Substitutions in an antibody Fv modelled against a Eubacteriales protein

The target is the putative bifunctional signaling protein/50S ribosomal protein L9 from Eubacteriales.

Target sequence: MTAAQAADELLSLKGVKASFVVFPSGENVQMSARSLGEVNVQVILEALGGGGNSTTAGGRVENTDVETVKSRLLEAIDAYFEK

Starting Fv, heavy chain (HC) and light chain (LC), each numbered sequentially: VH: EVKLHQSGAELVNPGASVKISCKAPGYFSTLRPIEWVKQRPGHGLEWIGEIFARVNYTNYNEKFKDKATFTADTSSNTAYMQLSSLTSDDSAVYYCAKNGLRYWGQGTTVTVSS VL: DIELTQSPSSMYASLGERVTITCKASQDISKYLNWFQQKPGKSPKTLIYHASNLMDGVPSRFSGSGSGQDYSLIISSLEFEDMGIYYCLQRFKLPYTFGGGTKLELK

Computed backbone of the complex, before any changes:
């Protein structure tokens, strides 16, 4: 079972189309995000040290695990929609 | 501003279960978690885990994975923690907290009779 | 699990004294560290988040500093109401963990 498929389930947000994939890579965690354009995934992933553009973003969080990154990602998404 | 209100103290028998409530008005529309913490005299504070109610995502401290179960009722703005198979080691004050443990409920004392 | 070691475990200090409480993590936690005050019979009250950010309503005599593995809570001039137990918490990596506490009593 890959962590990538577990992460896709985080993001069925009402009225918002964006997907986030989080998976382990050694002692680090990789992130990938995509949207149709209404959600700026770059802003969200920048909160966790990532980057990209408004429809496609990625990043790596060092010395951590998938559960920690999923927790932080949810809070970053929350912060995005409060603005 | 903090408006977490927990259910009252519980006196329970060994082997039983208890369910503690934590009311968090207006919080469950967010993607932020309710977190649960245990405090025993002389044993400090222990993080039990968290629940992101809006997306029903939970993380448990491995130490408590077979002890605690989190649920939430978004319509009543209430999170719950159920503790099962109670022993004297489960006697403690249990807190719920929000916003990354920045705001804390008043605590719920659980006493397991010996 | 990330271990947090607080020092001292207890101390006495005089009013007006500068008090420093330390928290050492078993690994780099990148400033994901909070400080709490707890008085007898009360819930913990958060003072500092992300190593140095003061919570609203917390007196400015409280400050936090540190990076990497080493963090400090400082009370610049001790007040009577500052008695209690102080805890640190790391939020860098699950499971989140607390320090063992520092009991602060007035002389």
């Amino acid at each position: 079972m890959t962590a990538a498929q577990a992460a896709d389930e985080l993001l069925s947000l009402k009225g918002v189309k964006a997907s986030f994939v989080v998976f382990p890579s050694g002692e680090n965690v990789q992130m990938s995000a995509r949207s149709l354009g209404e959600v700026n995934v770059q802003v969200i992933l920048e909160a966790l040290g990532g980057g990209g553009n408004s429809t496609t973003a990625g990043g790596r969080v060092e010395n951590t695990d998938v559960e920690t990154v999923k927790s932080r990602l949810l809070e970053a998404i929350d912060a995005y929609f409060e603005k | 501003e903090v408006k977490l209100h927990q259910s009252g103290a519980e006196l329970v028998n060994p082997g039983a279960s208890v369910k503690i409530s934590c009311k968090a008005p207006g919080y469950f529309s967010t993607l932020r978690p309710i977190e649960w913490v245990k405090q025993r005299p002389g044993h400090g504070l222990e993080w039990i885990g968290e629940i992101f109610a809006r997306v029903n995502y939970t993380n448990y401290n491995e130490k408590f994975k077979d002890k605690a179960t989190f649920t939430a009722d978004t319509s009543s703005n209430t999170a719950y923690m159920q503790l099962s198979s109670l022993t004297s080691d489960d006697s403690a004050v249990y807190y719920c907290a929000k916003n990354g443990l920045r705001y804390w409920g008043q605590g719920t004392t659980v006493t397991v009779s010996s | 699990d990330i271990e947090l070691t607080q020092s001292p475990s207890s101390m006495y200090a005089s009013l007006g004294e500068r008090v420093t409480i330390t928290c050492k993590a078993s690994q780099d936690i990148s400033k994901y560290l909070n400080w709490f005050q707890q008085k007898p019979g009360k819930s913990p009250k958060t003072l500092i988040y992300h190593a140095s950010n003061l919570m609203d309503g917390v007196p400015s005599r409280f400050s936090g500093s540190g990076s990497g593995q080493d963090y400090s809570l400082i009370i610049s001039s001790l007040e009577f109401e500052d008695m209690g137990i102080y805890y640190c918490l790391q939020r860098f990596k699950l499971p989140y963990t607390f320090g063992g506490g520092t009991k602060l009593e007035l002389k």

All structures and binding outcomes described here come from computation, and none has been measured.

The first design carries LC p.Leu94Asn, and its predicted affinity is higher than that of the starting Fv. Leucine rests against target Glu67 and Thr68 and makes a backbone hydrogen bond to Thr68. Asparagine gives up the packing, keeps that bond and adds another to target Asp65. Elsewhere, HC Tyr57 and HC Asn59 engage target Glu67, and LC Phe92 meets target Asn63. A compact polar residue appears to suit this acidic start of the target helix, and the substitution is carried forward.

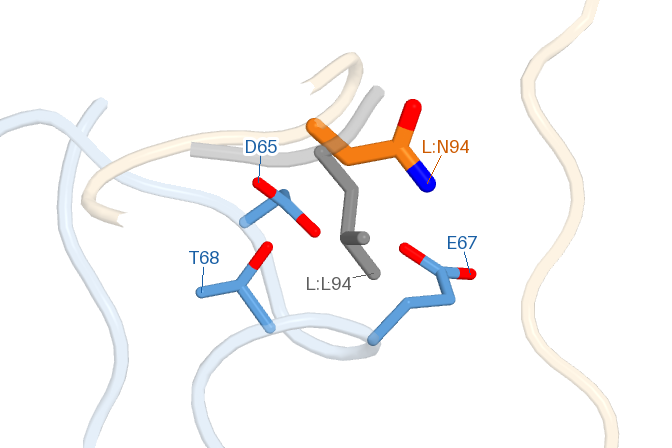
LC p.Leu94Asn, with the old side chain in gray, the new one in orange and target Asp65, Glu67 and Thr68 in blue. In every panel, a dashed line is a polar contact in that particular model; the text goes by what most predictions agree on, which may be fewer bonds.

Adding LC p.Tyr32Phe is computed to be favorable. Both rings lie against target Arg72, but without the hydroxyl the arginine changes partners. It loses a backbone hydrogen bond with LC Phe92, gains one with LC Arg91 and forms a salt bridge with HC Glu50, which also comes near the like charge of target Glu75. The tyrosine hydroxyl may hinder this arrangement. With both substitutions, this becomes the best design so far.

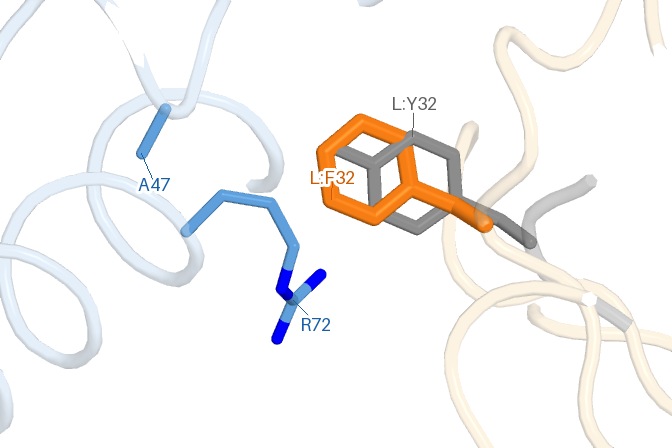
LC p.Tyr32Phe with target Ala47 and Arg72.

The reversion LC p.Asn94Leu ranks far worse than the best design so far and is discarded. Leucine recovers its packing but loses the bond to target Asp65. The links from HC Tyr57 to the target Glu67 backbone and from HC Glu50 to target Arg72 also disappear, suggesting that this position influences how the heavy chain sits.

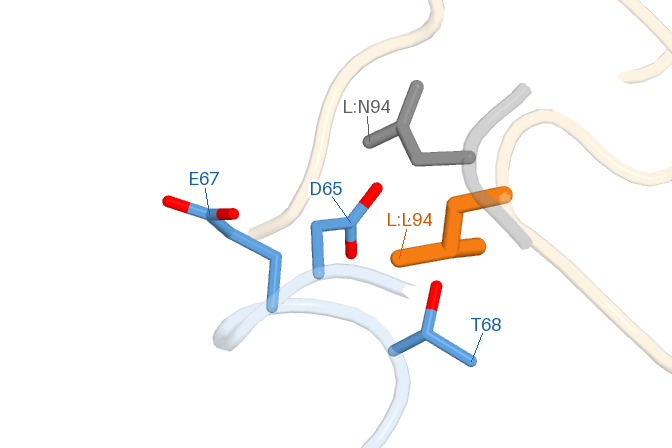
LC p.Asn94Leu with target Asp65, Glu67 and Thr68.

With LC p.Arg91Asn, predicted affinity is about the same, so arginine stays. Asparagine preserves the packing and backbone hydrogen bond with target Arg72. It removes both a salt bridge to target Glu75 and a positive charge close to Arg72, and the lost attraction and relieved repulsion may cancel.

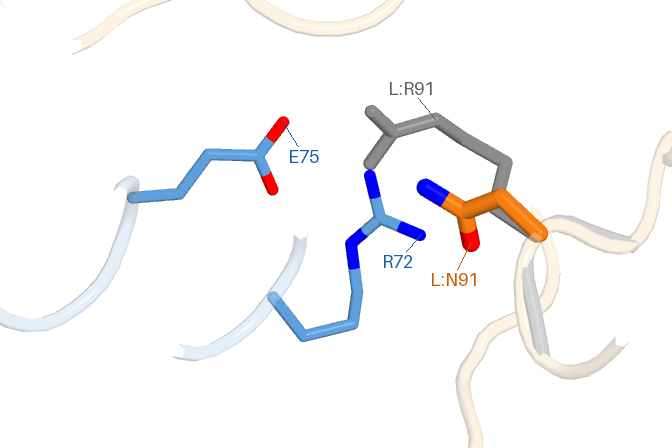
LC p.Arg91Asn beside target Arg72 and Glu75.

LC p.Phe92Tyr has a neutral predicted effect and is not adopted. Either ring contacts target Val61 and Thr64, with a backbone hydrogen bond to the latter. Tyrosine also touches target Glu62 and bonds to its backbone, perhaps gaining little over the hydrogen bonds that water would supply.

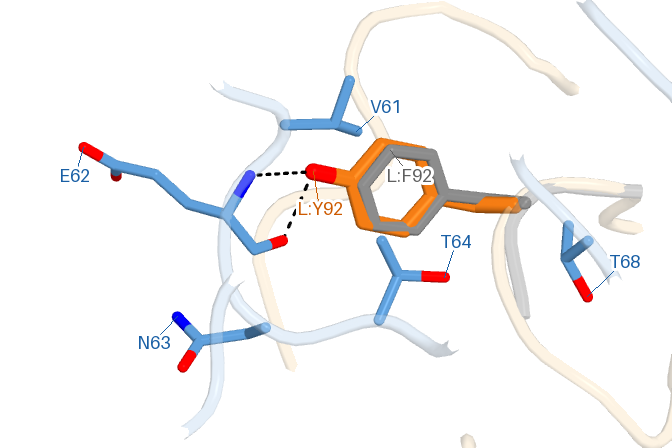
LC p.Phe92Tyr with target Val61, Glu62, Asn63, Thr64 and Thr68.

For HC p.Glu50Ser, the predicted effect is strongly negative, and glutamate is retained. Glutamate hydrogen bonds to target Ser71 and pairs with target Arg72, whereas the short, uncharged serine makes no lasting contact. HC Tyr57 also leaves target Leu74, and LC Gln27 and LC Arg91 lose hydrogen bonds. New contacts from HC Val55 and LC Phe92 apparently do not compensate.

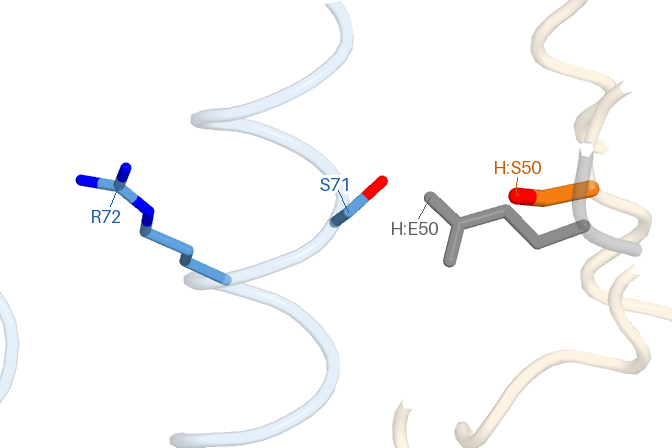
HC p.Glu50Ser with target Ser71 and Arg72.

Predicted affinity is much lower with HC p.Arg32Asn, which is dropped. Arginine lies along target Asp78 and forms a salt bridge with it, while asparagine offers only a hydrogen bond. Asp78 gains a bond from HC Ser29 but loses its backbone hydrogen bond with HC Leu31. This acidic site seems to prefer a long, positive partner to neutral donors.

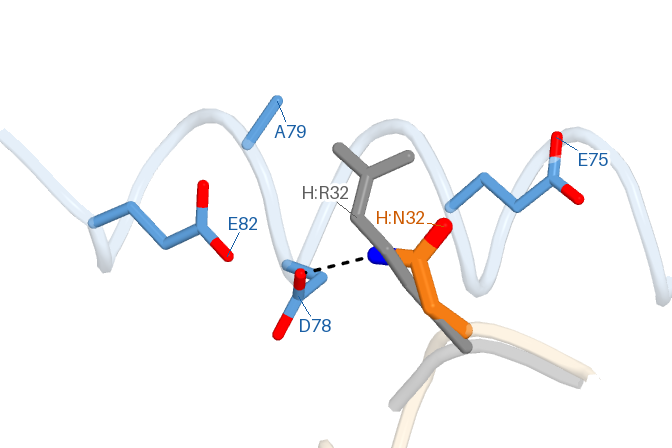
HC p.Arg32Asn near target Glu75, Asp78, Ala79 and Glu82.

LC p.Asn94Phe is computed to be highly unfavorable and is set aside. The ring spreads over target Glu67, Thr68 and Ser71, but the bond to target Asp65 is lost. So are the HC Glu50 salt bridge and the contact of HC Leu31 with target Ile77. Extra nonpolar surface appears to be a poor exchange for the polar fit of asparagine.

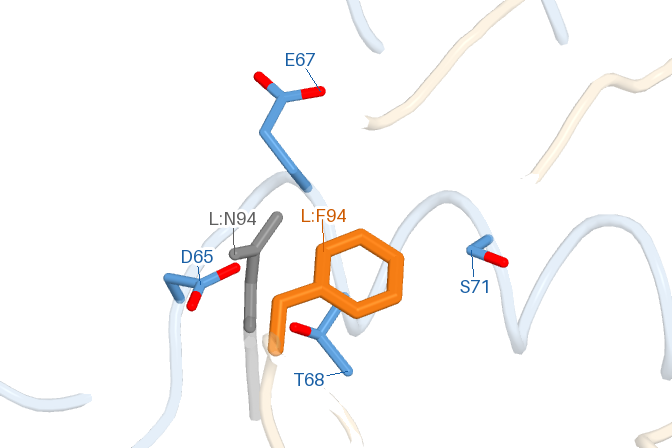
LC p.Asn94Phe with target Asp65, Glu67, Thr68 and Ser71.

The design with LC p.Asn94Tyr ranks far worse and is rejected. Its binding geometry cannot be predicted reliably, so the fate of the bonds to target Asp65 and Thr68 is unknown, and contacts cannot explain the result.

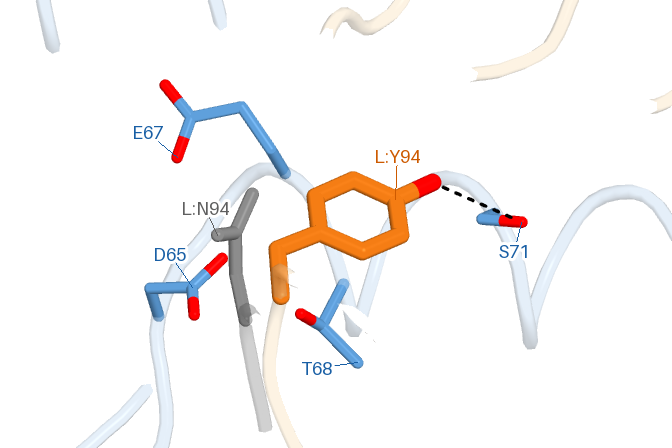
LC p.Asn94Tyr with target Asp65, Glu67, Thr68 and Ser71.

LC p.Phe32Leu ranks level with the best design so far, which keeps phenylalanine. Leucine takes over the contact with target Arg72, implying that an aromatic ring is not required beside this arginine.

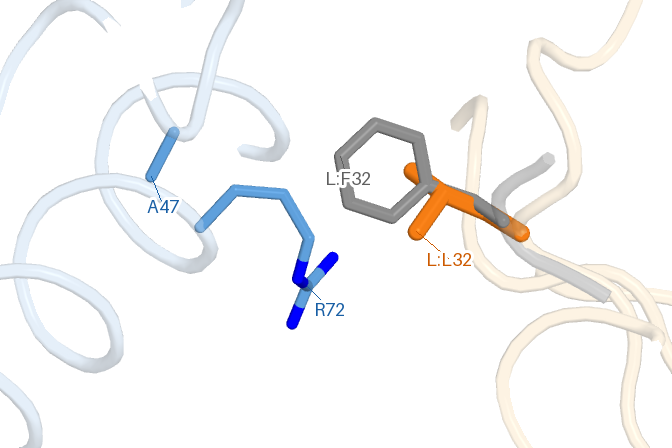
LC p.Phe32Leu beside target Ala47 and Arg72.

HC p.Glu50Gln gives a much lower predicted affinity and is not kept. Glutamine has nearly the shape of glutamate and still bonds to target Ser71, but it cannot form the salt bridge to target Arg72. Hydrogen bonds from HC Tyr57 to target Glu67 and from LC Arg91 to Arg72 go as well. Together with the serine result, this points to negative charge as the important property.

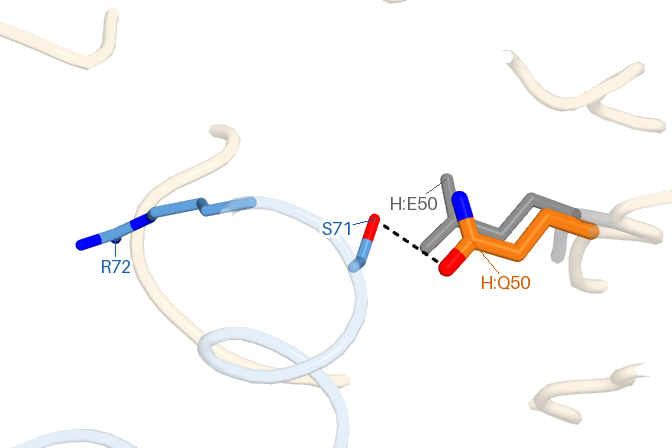
HC p.Glu50Gln with target Ser71 and Arg72.

HC p.Thr30Arg is computed to be neutral, and threonine remains. Threonine only grazes target Asp78, whereas arginine lies against both Asp78 and Glu82 and forms salt bridges with them. The contacts alone do not explain why this brings no gain, although desolvating and ordering a flexible side chain could offset the attraction.

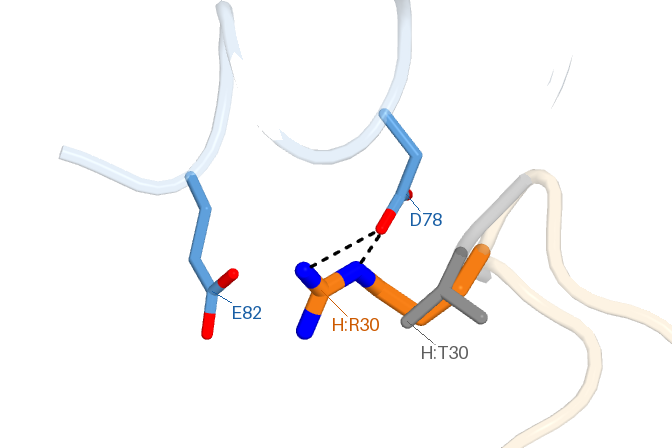
HC p.Thr30Arg near target Asp78 and Glu82.

LC p.Phe32Trp leaves predicted affinity essentially unchanged and is not carried forward. The larger ring still leans on target Arg72, although the salt bridge between that arginine and HC Glu50 is lost. The value of the glutamate's charge may therefore not depend on one exact pairing geometry.

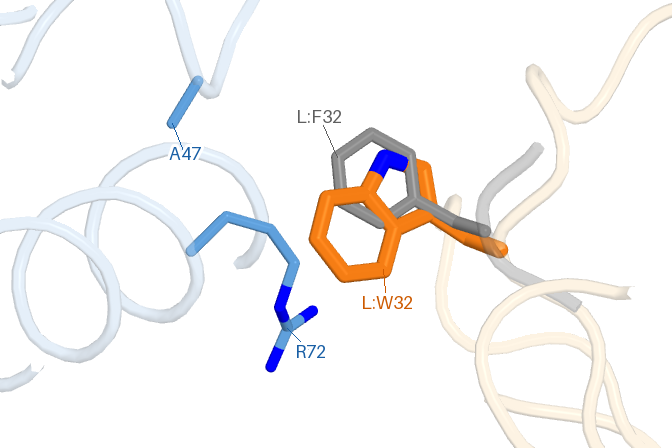
LC p.Phe32Trp with target Ala47 and Arg72.

The predicted effect of LC p.Asn94His is large and negative, so asparagine stays. Histidine sits against target Glu67 and Thr68 and keeps the backbone bond to Thr68, but lacks the one to Asp65. Target Arg72 loses its salt bridge with HC Glu50 and its hydrogen bond with LC Arg91, while HC Asn59 and LC Phe92 gain bonds. Polarity alone seems insufficient, since histidine behaves much like leucine and phenylalanine.

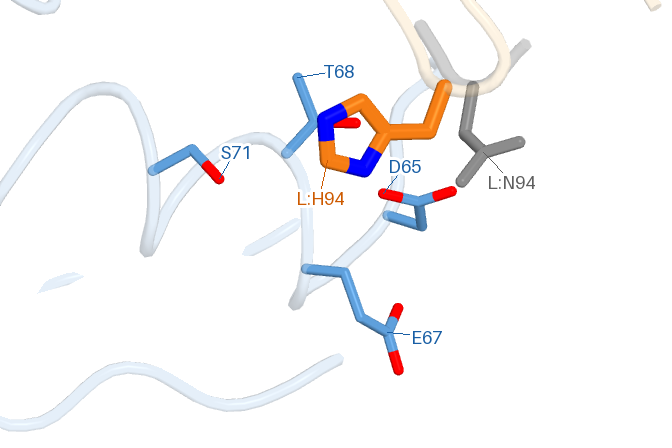
LC p.Asn94His with target Asp65, Glu67, Thr68 and Ser71.

A design carrying HC p.Ala53Pro ranks about the same and is not retained. Neither residue is in sustained contact with the target, and the loop appears to tolerate the more rigid proline.

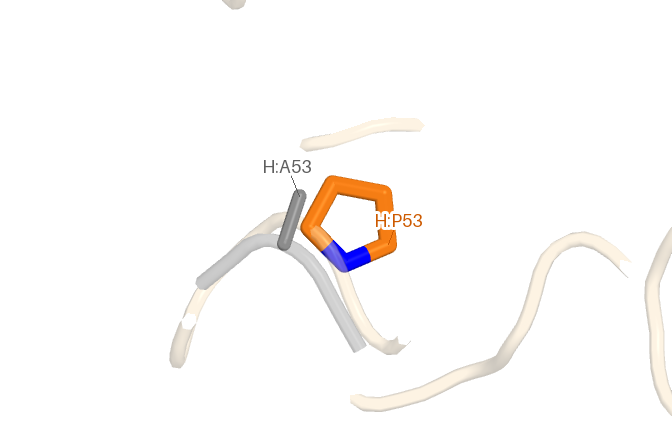
HC p.Ala53Pro, with no target residue near enough to be drawn.

For LC p.Phe32Thr, the predicted effect is neutral, and phenylalanine is kept. Threonine gives up the packing against target Arg72 and makes no stable contact in its place. The earlier gain at this position thus probably owes more to removing tyrosine than to any contact made by phenylalanine.

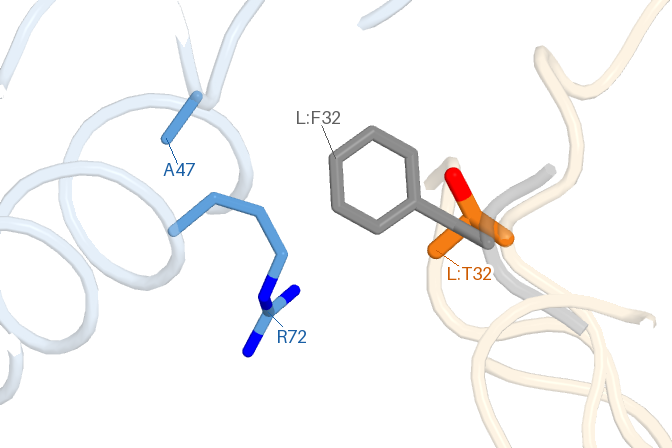
LC p.Phe32Thr with target Ala47 and Arg72.

LC p.Lys93Arg is computed to be neither favorable nor unfavorable and is not adopted. Both long, positive side chains rest on target Thr64 without forming a salt bridge, consistent with their being interchangeable here.

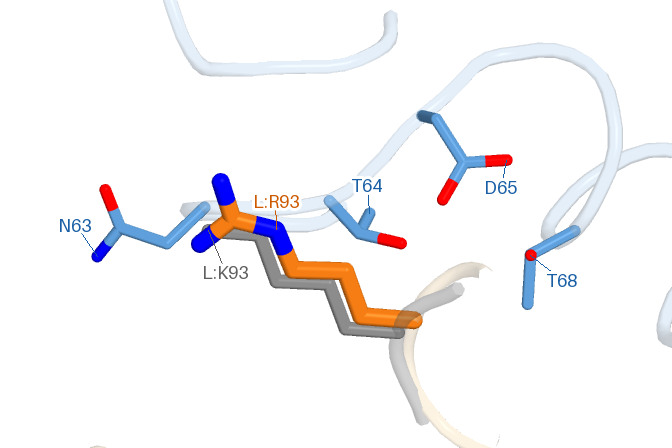
LC p.Lys93Arg near target Asn63, Thr64, Asp65 and Thr68.

The best design overall combines LC p.Leu94Asn and LC p.Tyr32Phe. It ranks far better than the starting Fv, and its interface is predicted with confidence.

Final sequences: VH: EVKLHQSGAELVNPGASVKISCKAPGYFSTLRPIEWVKQRPGHGLEWIGEIFARVNYTNYNEKFKDKATFTADTSSNTAYMQLSSLTSDDSAVYYCAKNGLRYWGQGTTVTVSS VL: DIELTQSPSSMYASLGERVTITCKASQDISKFLNWFQQKPGKSPKTLIYHASNLMDGVPSRFSGSGSGQDYSLIISSLEFEDMGIYYCLQRFKNPYTFGGGTKLELK

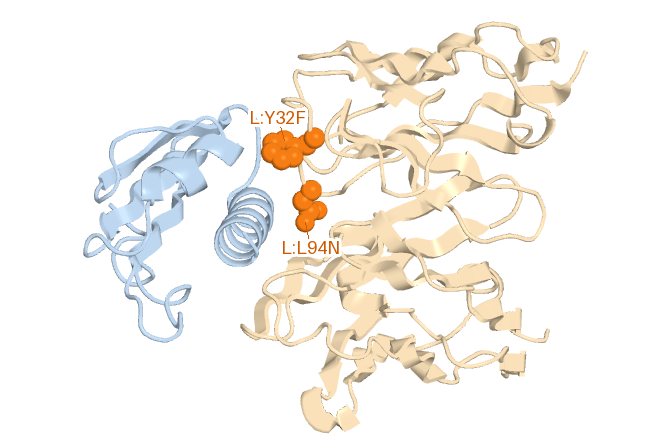
The whole final complex, with the target in pale blue, the binder in pale orange and the side chains that differ from the start as orange spheres.

The predictions favor a binder that follows the target surface from Asp65 to Asp78 with three specific side chains. These are asparagine at LC 94, with backbone bonds to target Asp65 and Thr68, negatively charged glutamate at HC 50, facing target Ser71 and Arg72, and positively charged arginine at HC 32, paired with target Asp78. HC Leu31, Phe52, Val55 and Tyr57 cover the nonpolar patch around target Leu74, although no substitution tests their contribution. LC 32 accepts phenylalanine, leucine, tryptophan or threonine about equally, with tyrosine less favored.

The predictions argue against leucine or ring-bearing residues at LC 94 and against neutralizing HC 50 or HC 32. Added contacts at HC 30 or LC 92 are tolerated, but they do not raise predicted affinity.